# Shaping an antibody Fv against a viral ubiquitin-like protein

An arginine projects from a helix of the target, a ubiquitin-like domain-containing protein from a viral metagenome, and meets three acidic side chains of the starting antibody. All structures and outcomes here come from computed predictions, not from measurements.

Target sequence: MSHWDLDRPQGTTVTTPVGTCAIEPGSDFVSIVKSAARNAGLGKISVYLNGDLVAEEDAPDTIEQGDKIEIKPYDKAGS

Starting Fv: VH: EVKLHQSGAELVNPGASVKISCKAPGYSFRWYYMEWVKQRPGHGLEWIGEIDPYNLKTNYNEKFKDKATFTADTSSNTAYMQLSSLTSDDSAVYYCAKDLVEYWGQGTTVTVSS VL: DIELTQSPSSMYASLGERVTITCKASQDISYSLNWFQQKPGKSPKTLIYHADLLDDGVPSRFSGSGSGQDYSLIISSLEFEDMGIYYCLQGNNRPFTFGGGTKLELK

A model of the two together, with the target as the first chain:
Amino acid sequence: MSHWDLDRPQGTTVTTPVGTCAIEPGSDFVSIVKSAARNAGLGKISVYLNGDLVAEEDAPDTIEQGDKIEIKPYDKAGS
Amino acid sequence: EVKLHQSGAELVNPGASVKISCKAPGYSFRWYYMEWVKQRPGHGLEWIGEIDPYNLKTNYNEKFKDKATFTADTSSNTAYMQLSSLTSDDSAVYYCAKDLVEYWGQGTTVTVSS
Amino acid sequence: DIELTQSPSSMYASLGERVTITCKASQDISYSLNWFQQKPGKSPKTLIYHADLLDDGVPSRFSGSGSGQDYSLIISSLEFEDMGIYYCLQGNNRPFTFGGGTKLELK
Repeated sequence: MSHWDLDRPQGTTVTTPVGTCAIEPGSDFVSIVKSAARNAGLGKISVYLNGDLVAEEDAPDTIEQGDKIEIKPYDKAGS
Repeated sequence: EVKLHQSGAELVNPGASVKISCKAPGYSFRWYYMEWVKQRPGHGLEWIGEIDPYNLKTNYNEKFKDKATFTADTSSNTAYMQLSSLTSDDSAVYYCAKDLVEYWGQGTTVTVSS
Repeated sequence: DIELTQSPSSMYASLGERVTITCKASQDISYSLNWFQQKPGKSPKTLIYHADLLDDGVPSRFSGSGSGQDYSLIISSLEFEDMGIYYCLQGNNRPFTFGGGTKLELK
């Protein structure tokens, strides 16, 4: 591992199967997730915040600086 | 269990309007789009559009933008679709669906009399 | 609009047969292809989402495959309860569009 690809966004991000985007801290969490999922063509989803699975009722109101949000297709078997 | 319950069948005159309701008890209305779909015999399924119940933003299939109007009432967990200026081509079963892939309502049959 | 061409439009099959239904998109839809089953008098029910992910409660004899423009629904061993109409749906671009359906009947 003699090099590292630094083209991808850093800091506060949302990652889907189609890529990673930088997100403005303070953005509405649910709105960003819904938009990113639709833009990635996803149906049922799982949402991870800083590596932790987030239930719908536990979602924060806003995205904090440094947050890493990952959106994946929901896969009961693959978790 | 979360279910979508639609209002009952409608028999209406040409040129009238109808408003179909879709109740979504037991889930966070904020997180999902409520979708609307038309099914005519022999014509398959057509996506009419959707409403985001959180911010009330709508996305219409261009084909239906002058036919359908979506609203939602978060206090009652109910979404609505109004169909205007009805013609015989509007006779169909109409479904609401949570994000299309989650749950579908039982359907509402609209029959436009001749 | 993205056009989905479903094949066949109807078919007869015997219990225990392997059934394959195809859905071809007019452009790349990046796995955003979902499969539904509709029984007479009922609303559509999700079988497969995101091309190959089995929905909860759907029997394991159902599976999906494909990528790009070409997708398939497979029933490994047909059962009587599998009779009905099958639809594909693309969720890649608005307006979302359905295939024309495949009516599956017992031989």

Numbering runs sequentially along each chain. Binder residues are marked VH or VL; unmarked residues, like that arginine, Arg38, are the target's.

## Trial 1

Q: VH Tyr54 hydrogen-bonds to Asp28, and VL Phe96 rests against Arg38. What do VH p.Tyr54Thr and VL p.Phe96Ile do?

A: The variant is predicted to bind better and becomes the running best. Both contacts disappear, as do two salt bridges to Arg38, while VH Leu100 settles against Gly41 and Leu42. That loop packing may outweigh the losses.

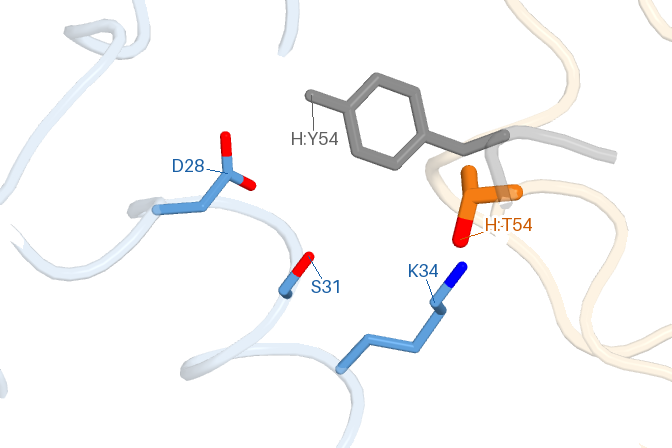
VH p.Tyr54Thr (old side chain gray, new orange) near the target's Asp28, Ser31 and Lys34 (blue). Throughout, dashed lines are the polar contacts of just the one model drawn; the text follows the consensus of the predictions, so the two can differ.

## Trial 2

Q: VL Tyr49 lies against Lys44 and Tyr74, bonding to the latter's backbone, and VL Gly91 grazes Gly41. How do VL p.Tyr49Lys and VL p.Gly91Arg fare?

A: They score far below the running best. The model finds no reliable placement, so lost aromatic packing and crowding are only possible explanations.

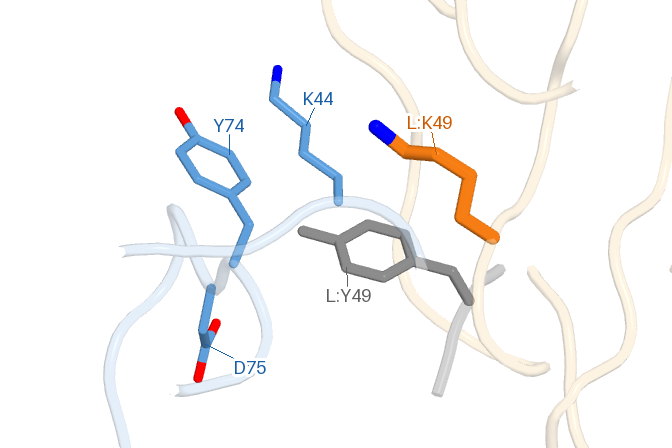
VL p.Tyr49Lys with Lys44, Tyr74 and Asp75.

## Trial 3

Q: VL Asp55 pairs with Lys44, while VL Asp56 brushes Lys44, Tyr74 and Lys76. What follows from VL p.Asp55Glu and VL p.Asp56Glu?

A: The swaps are predicted to be tolerated, without real gain, and are not kept. VL Glu55 retains the salt bridge and VL Glu56 adds one to Lys76, perhaps too exposed to matter.

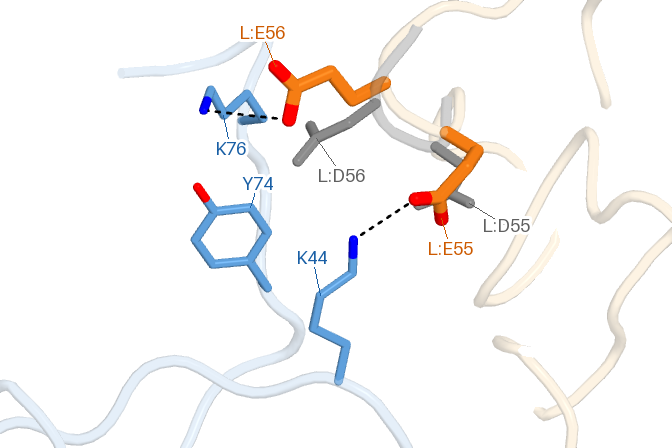
VL p.Asp55Glu and VL p.Asp56Glu with Lys44, Tyr74 and Lys76.

## Trial 4

Q: VL Ser32 hydrogen-bonds to the backbone of Gly41, which VL Gly91 just reaches. What about VL p.Ser32Ala with VL p.Gly91Arg?

A: This is a far poorer predicted binder. Alanine cannot make the serine's bond, and VL Arg91, though bonded to the Leu42 backbone, brings positive charge near Arg38. Either could be responsible.

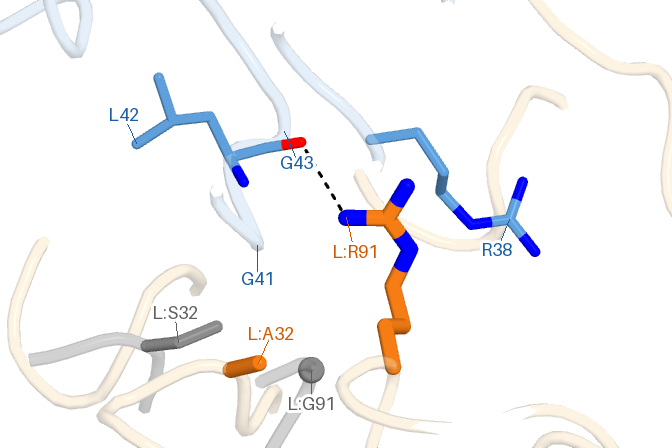
VL p.Ser32Ala and VL p.Gly91Arg with Arg38, Gly41 and Leu42.

## Trial 5

Q: VH Trp31 covers Phe29, Val30, Val33, Glu56 and Ala59, and VL His50 touches Pro73. What happens with VH p.Trp31Phe and VL p.His50Leu?

A: By the model, binding becomes much less likely, and no dependable complex emerges. Phenylalanine may be too small for this broad, mostly hydrophobic patch, though the VL swap could also contribute.

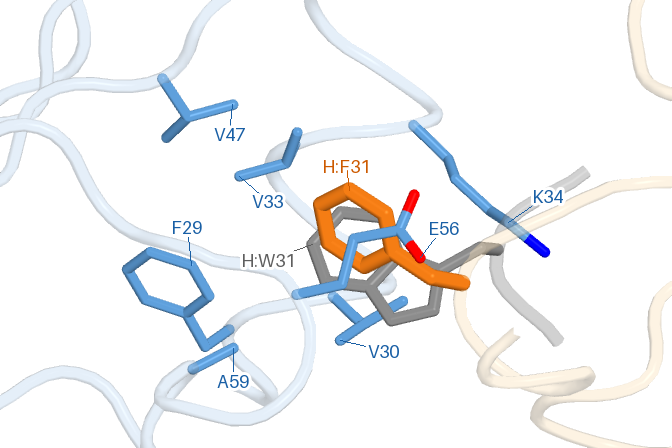
VH p.Trp31Phe with Phe29, Val30, Val33, Glu56 and Ala59.

## Trial 6

Q: VH Tyr32 skims Lys34, and VH Tyr33 leans on Lys34 and Arg38. How do VH p.Tyr32Glu and VH p.Tyr33Asp compare?

A: The pair is predicted to bind worse. VH Asp33 gains a salt bridge to Arg38 but gives up the ring's packing, while VH Glu32 sits near Glu56, probably repelling it.

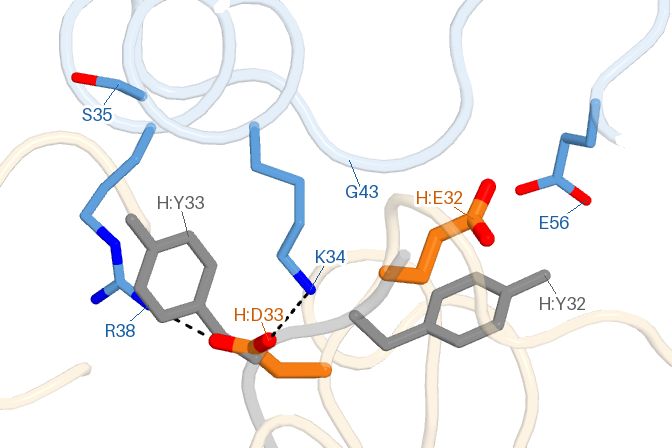
VH p.Tyr32Glu and VH p.Tyr33Asp with Lys34, Arg38 and Glu56.

## Trial 7

Q: VL Ser32 bonds to Gly41, and VL Leu53 contacts Pro73 and Asp75. What comes of VL p.Ser32Lys and VL p.Leu53Val?

A: Together they are predicted to be severely damaging. Lysine touches Gly41 without the hydrogen bond, valine makes no lasting contact, and VH Leu100 leaves Gly41 and Leu42. The hold on both target loops appears to loosen.

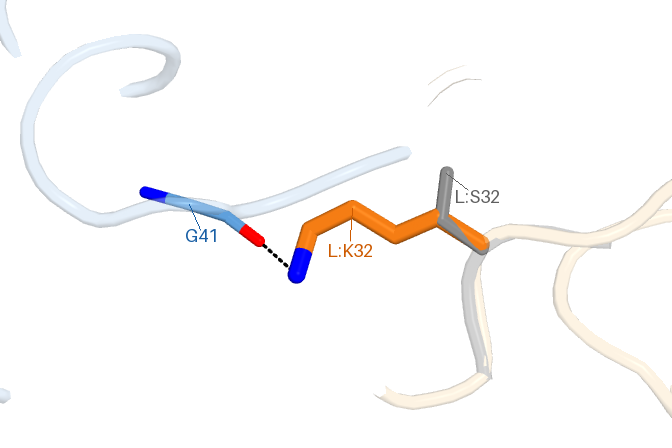
VL p.Ser32Lys beside Gly41, with the old binder superimposed on the new pose.

## Trial 8

Q: VL His50 meets Pro73, and VL Gly91 lightly touches Gly41. Where do VL p.His50Met and VL p.Gly91Thr lead?

A: The design scores below the running best. Methionine shifts to Leu42 and threonine bonds to the Gly41 backbone, but VH Leu100 loses both residues. The new side chains may compete with it for the loop.

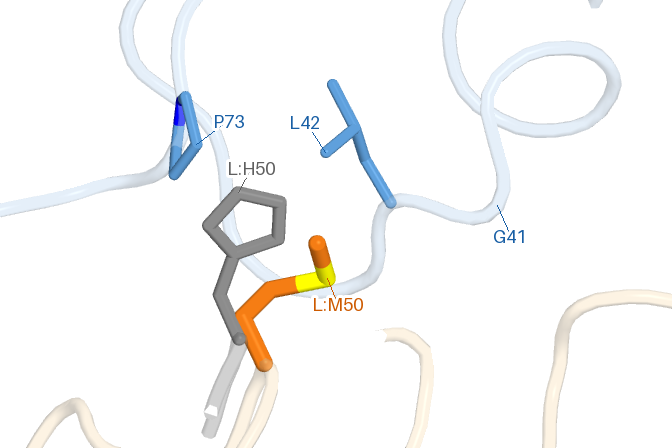
VL p.His50Met with Gly41, Leu42 and Pro73.

## Trial 9

Q: VH Arg30 pairs with Asp28, touches Val30 and bonds through its backbone to Lys34, which VH Thr54 grazes. What do VH p.Arg30Lys and VH p.Thr54Tyr change?

A: The variant scores about level, so the running best stands. VH Lys30 keeps only the backbone bond, while VH Tyr54 takes up Asp28 and Val30, possibly an even exchange.

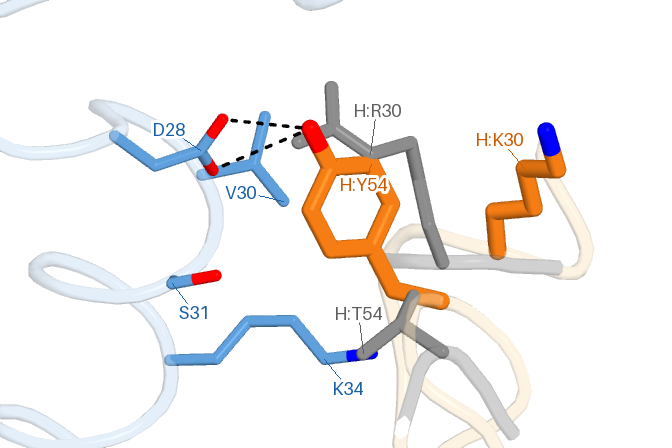
VH p.Arg30Lys and VH p.Thr54Tyr with Asp28, Val30 and Lys34.

## Trial 10

Q: VL Leu53 rests on Pro73 and Asp75, and VL Arg94 sits near the similarly charged Arg38. What about VL p.Leu53Arg and VL p.Arg94Phe?

A: The result is a poorer predicted binder. VL Phe94 lies against Arg38, and VL Arg53 bonds to the Pro73 backbone but leaves Asp75. These mostly reasonable contacts do not explain the decline.

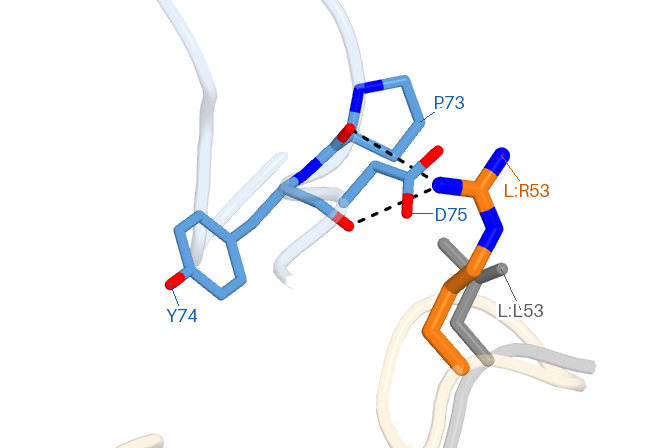
VL p.Leu53Arg with Pro73, Tyr74 and Asp75.

## Trial 11

Q: VH Arg30 engages Asp28, Val30 and Lys34, and VL Ser32 bonds to Gly41. How do VH p.Arg30Tyr and VL p.Ser32Tyr fare?

A: The Fv is predicted to bind far worse and cannot be placed with confidence. A bulky ring may not fit where serine meets the target backbone, although neither swap is tested alone.

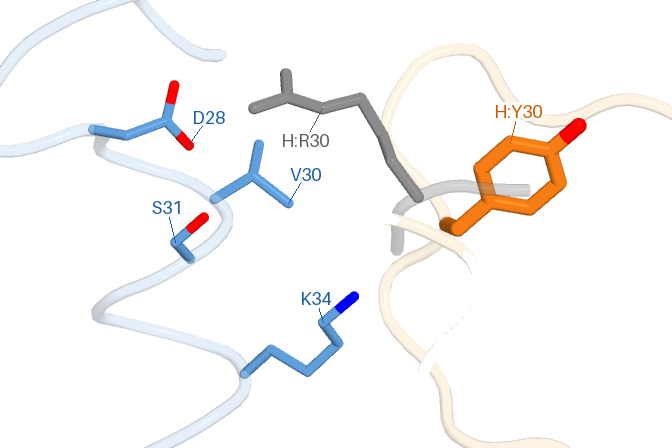
VH p.Arg30Tyr with Asp28, Val30 and Lys34, the variant superimposed on the earlier design's pose.

## Trial 12

Q: VH Leu100 spans Gly41, Leu42 and Gly43, and VL Tyr49 holds Lys44 and Tyr74. What follows from VH p.Leu100Met and VL p.Tyr49Met?

A: They score far below the running best. VH Met100 keeps the loop contacts and adds Arg38, but VL Met49 only brushes Gly43 and Lys44. Losing the tyrosine's packing and hydrogen bond is one plausible cause.

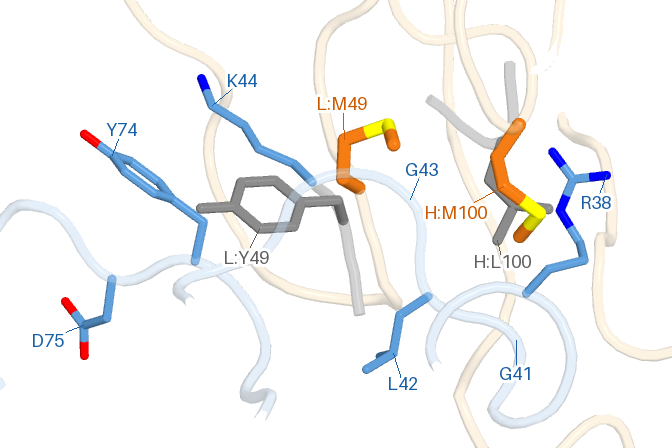
VH p.Leu100Met and VL p.Tyr49Met with Arg38, Gly41 to Lys44, and Tyr74.

## Trial 13

Q: VH Tyr32 and VH Thr54 each skim Lys34. What happens with VH p.Tyr32His and VH p.Thr54Tyr?

A: This better predicted binder becomes the running best. VH His32 hydrogen-bonds to Glu56, while VH Tyr54 bonds to Asp28 and covers Val30 and Ser31. Both rings seem well placed to donate hydrogen bonds to the target's acids.

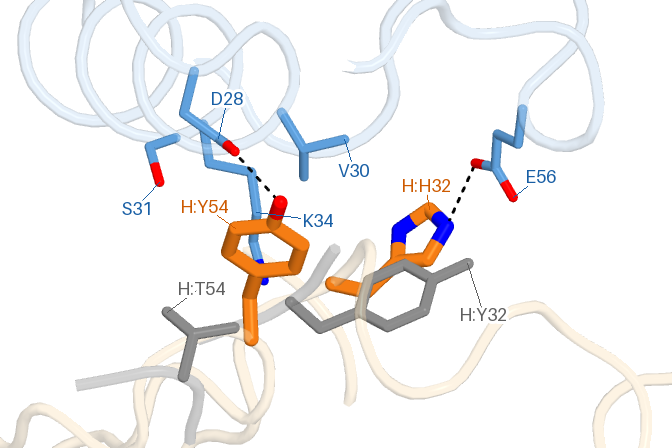
VH p.Tyr32His and VH p.Thr54Tyr with Asp28, Val30, Ser31 and Glu56.

## Trial 14

Q: VH Asp52 forms a salt bridge with Lys34, and VH Leu100 contacts Leu42 and Gly43. What do VH p.Asp52Thr and VH p.Leu100Met do?

A: The design is much less likely to bind, by the model. Threonine loses Lys34, VH Tyr54 loses its Asp28 bond, and methionine lies on Gly41 and Leu42. The missing charge pair probably matters, though this methionine also features in trial 12's decline.

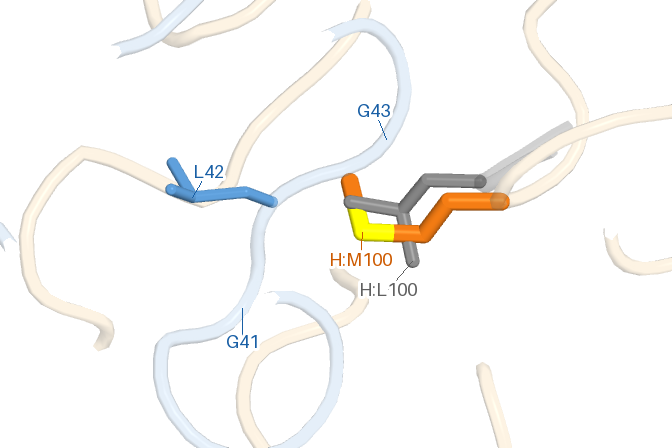
VH p.Leu100Met with Gly41, Leu42 and Gly43.

## Trial 15

Q: VH Tyr54 bonds to Asp28, while VH Glu102 touches Gly43 and bonds to the Lys44 backbone. How do VH p.Tyr54Phe and VH p.Glu102Trp compare?

A: The combination is predicted to be highly damaging. Phenylalanine touches Asp28 without bonding, and tryptophan lies against Lys44. Trial 1 improved without that Asp28 bond, so the tryptophan's bulk may contribute.

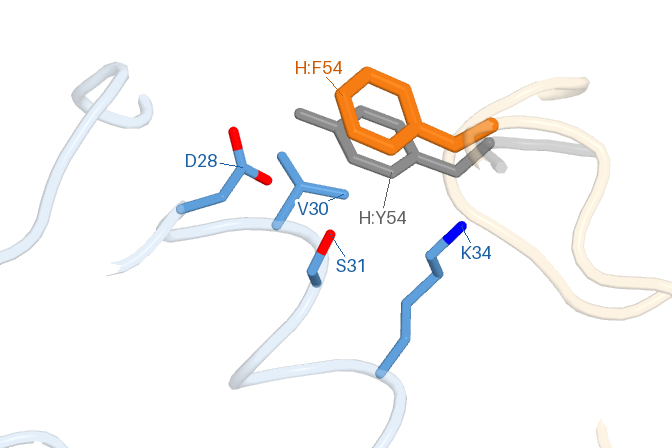
VH p.Tyr54Phe with Asp28, Val30 and Ser31.

## Trial 16

Q: VH Arg30 now bonds to Lys34 through its backbone, and VH Glu102 meets Gly43 and Lys44. What comes of VH p.Arg30Gly and VH p.Glu102Ile?

A: The swaps are predicted to be advantageous and are kept. Glycine preserves the backbone bond, and isoleucine makes only glancing contact. The gain may be indirect, since VH Leu100 adds Arg38 and Gly41, and VH Tyr103 hydrogen-bonds to Lys44.

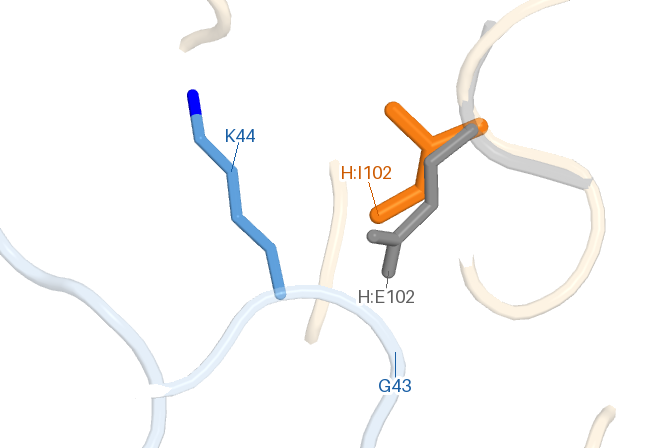
VH p.Glu102Ile with Gly43 and Lys44.

## What the target wants

The overall best is the trial 16 design, predicted to bind far better than the start. It carries VH p.Arg30Gly, VH p.Tyr32His, VH p.Glu102Ile and VL p.Phe96Ile, with VH Tyr54 restored.

Final Fv: VH: EVKLHQSGAELVNPGASVKISCKAPGYSFGWHYMEWVKQRPGHGLEWIGEIDPYNLKTNYNEKFKDKATFTADTSSNTAYMQLSSLTSDDSAVYYCAKDLVIYWGQGTTVTVSS VL: DIELTQSPSSMYASLGERVTITCKASQDISYSLNWFQQKPGKSPKTLIYHADLLDDGVPSRFSGSGSGQDYSLIISSLEFEDMGIYYCLQGNNRPITFGGGTKLELK

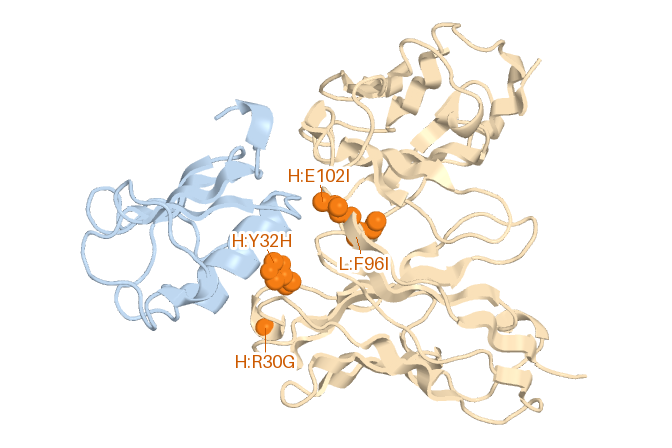
The final complex, target pale blue and binder pale orange, with side chains that differ from the start as orange spheres.

Because swaps come in pairs, preferences at single positions are inferences. Around the helix, the predictions favor a large aromatic, VH Trp31, on the hydrophobic patch and VH Tyr33 against Lys34 and Arg38, whose charges are met by VH Asp52 and VH Glu50, respectively. Hydrogen-bonding rings, VH His32 and VH Tyr54, suit Glu56 and Asp28. VH position 30 can serve through its backbone alone.

Along the loops, they favor hydrophobic VH Leu100 over Gly41 to Gly43, with small, polar VL Ser32 and tiny VL Gly91 nearby. Aromatic VL Tyr49 and VL His50, together with VL Leu53, cover Pro73 to Asp75, and an acid at VL position 55 pairs with Lys44.

The predictions argue against enlarging VL Gly91, replacing VL Ser32 or VL Tyr49, shrinking VH Trp31, removing the charge of VH Asp52, or placing an acid beside Glu56.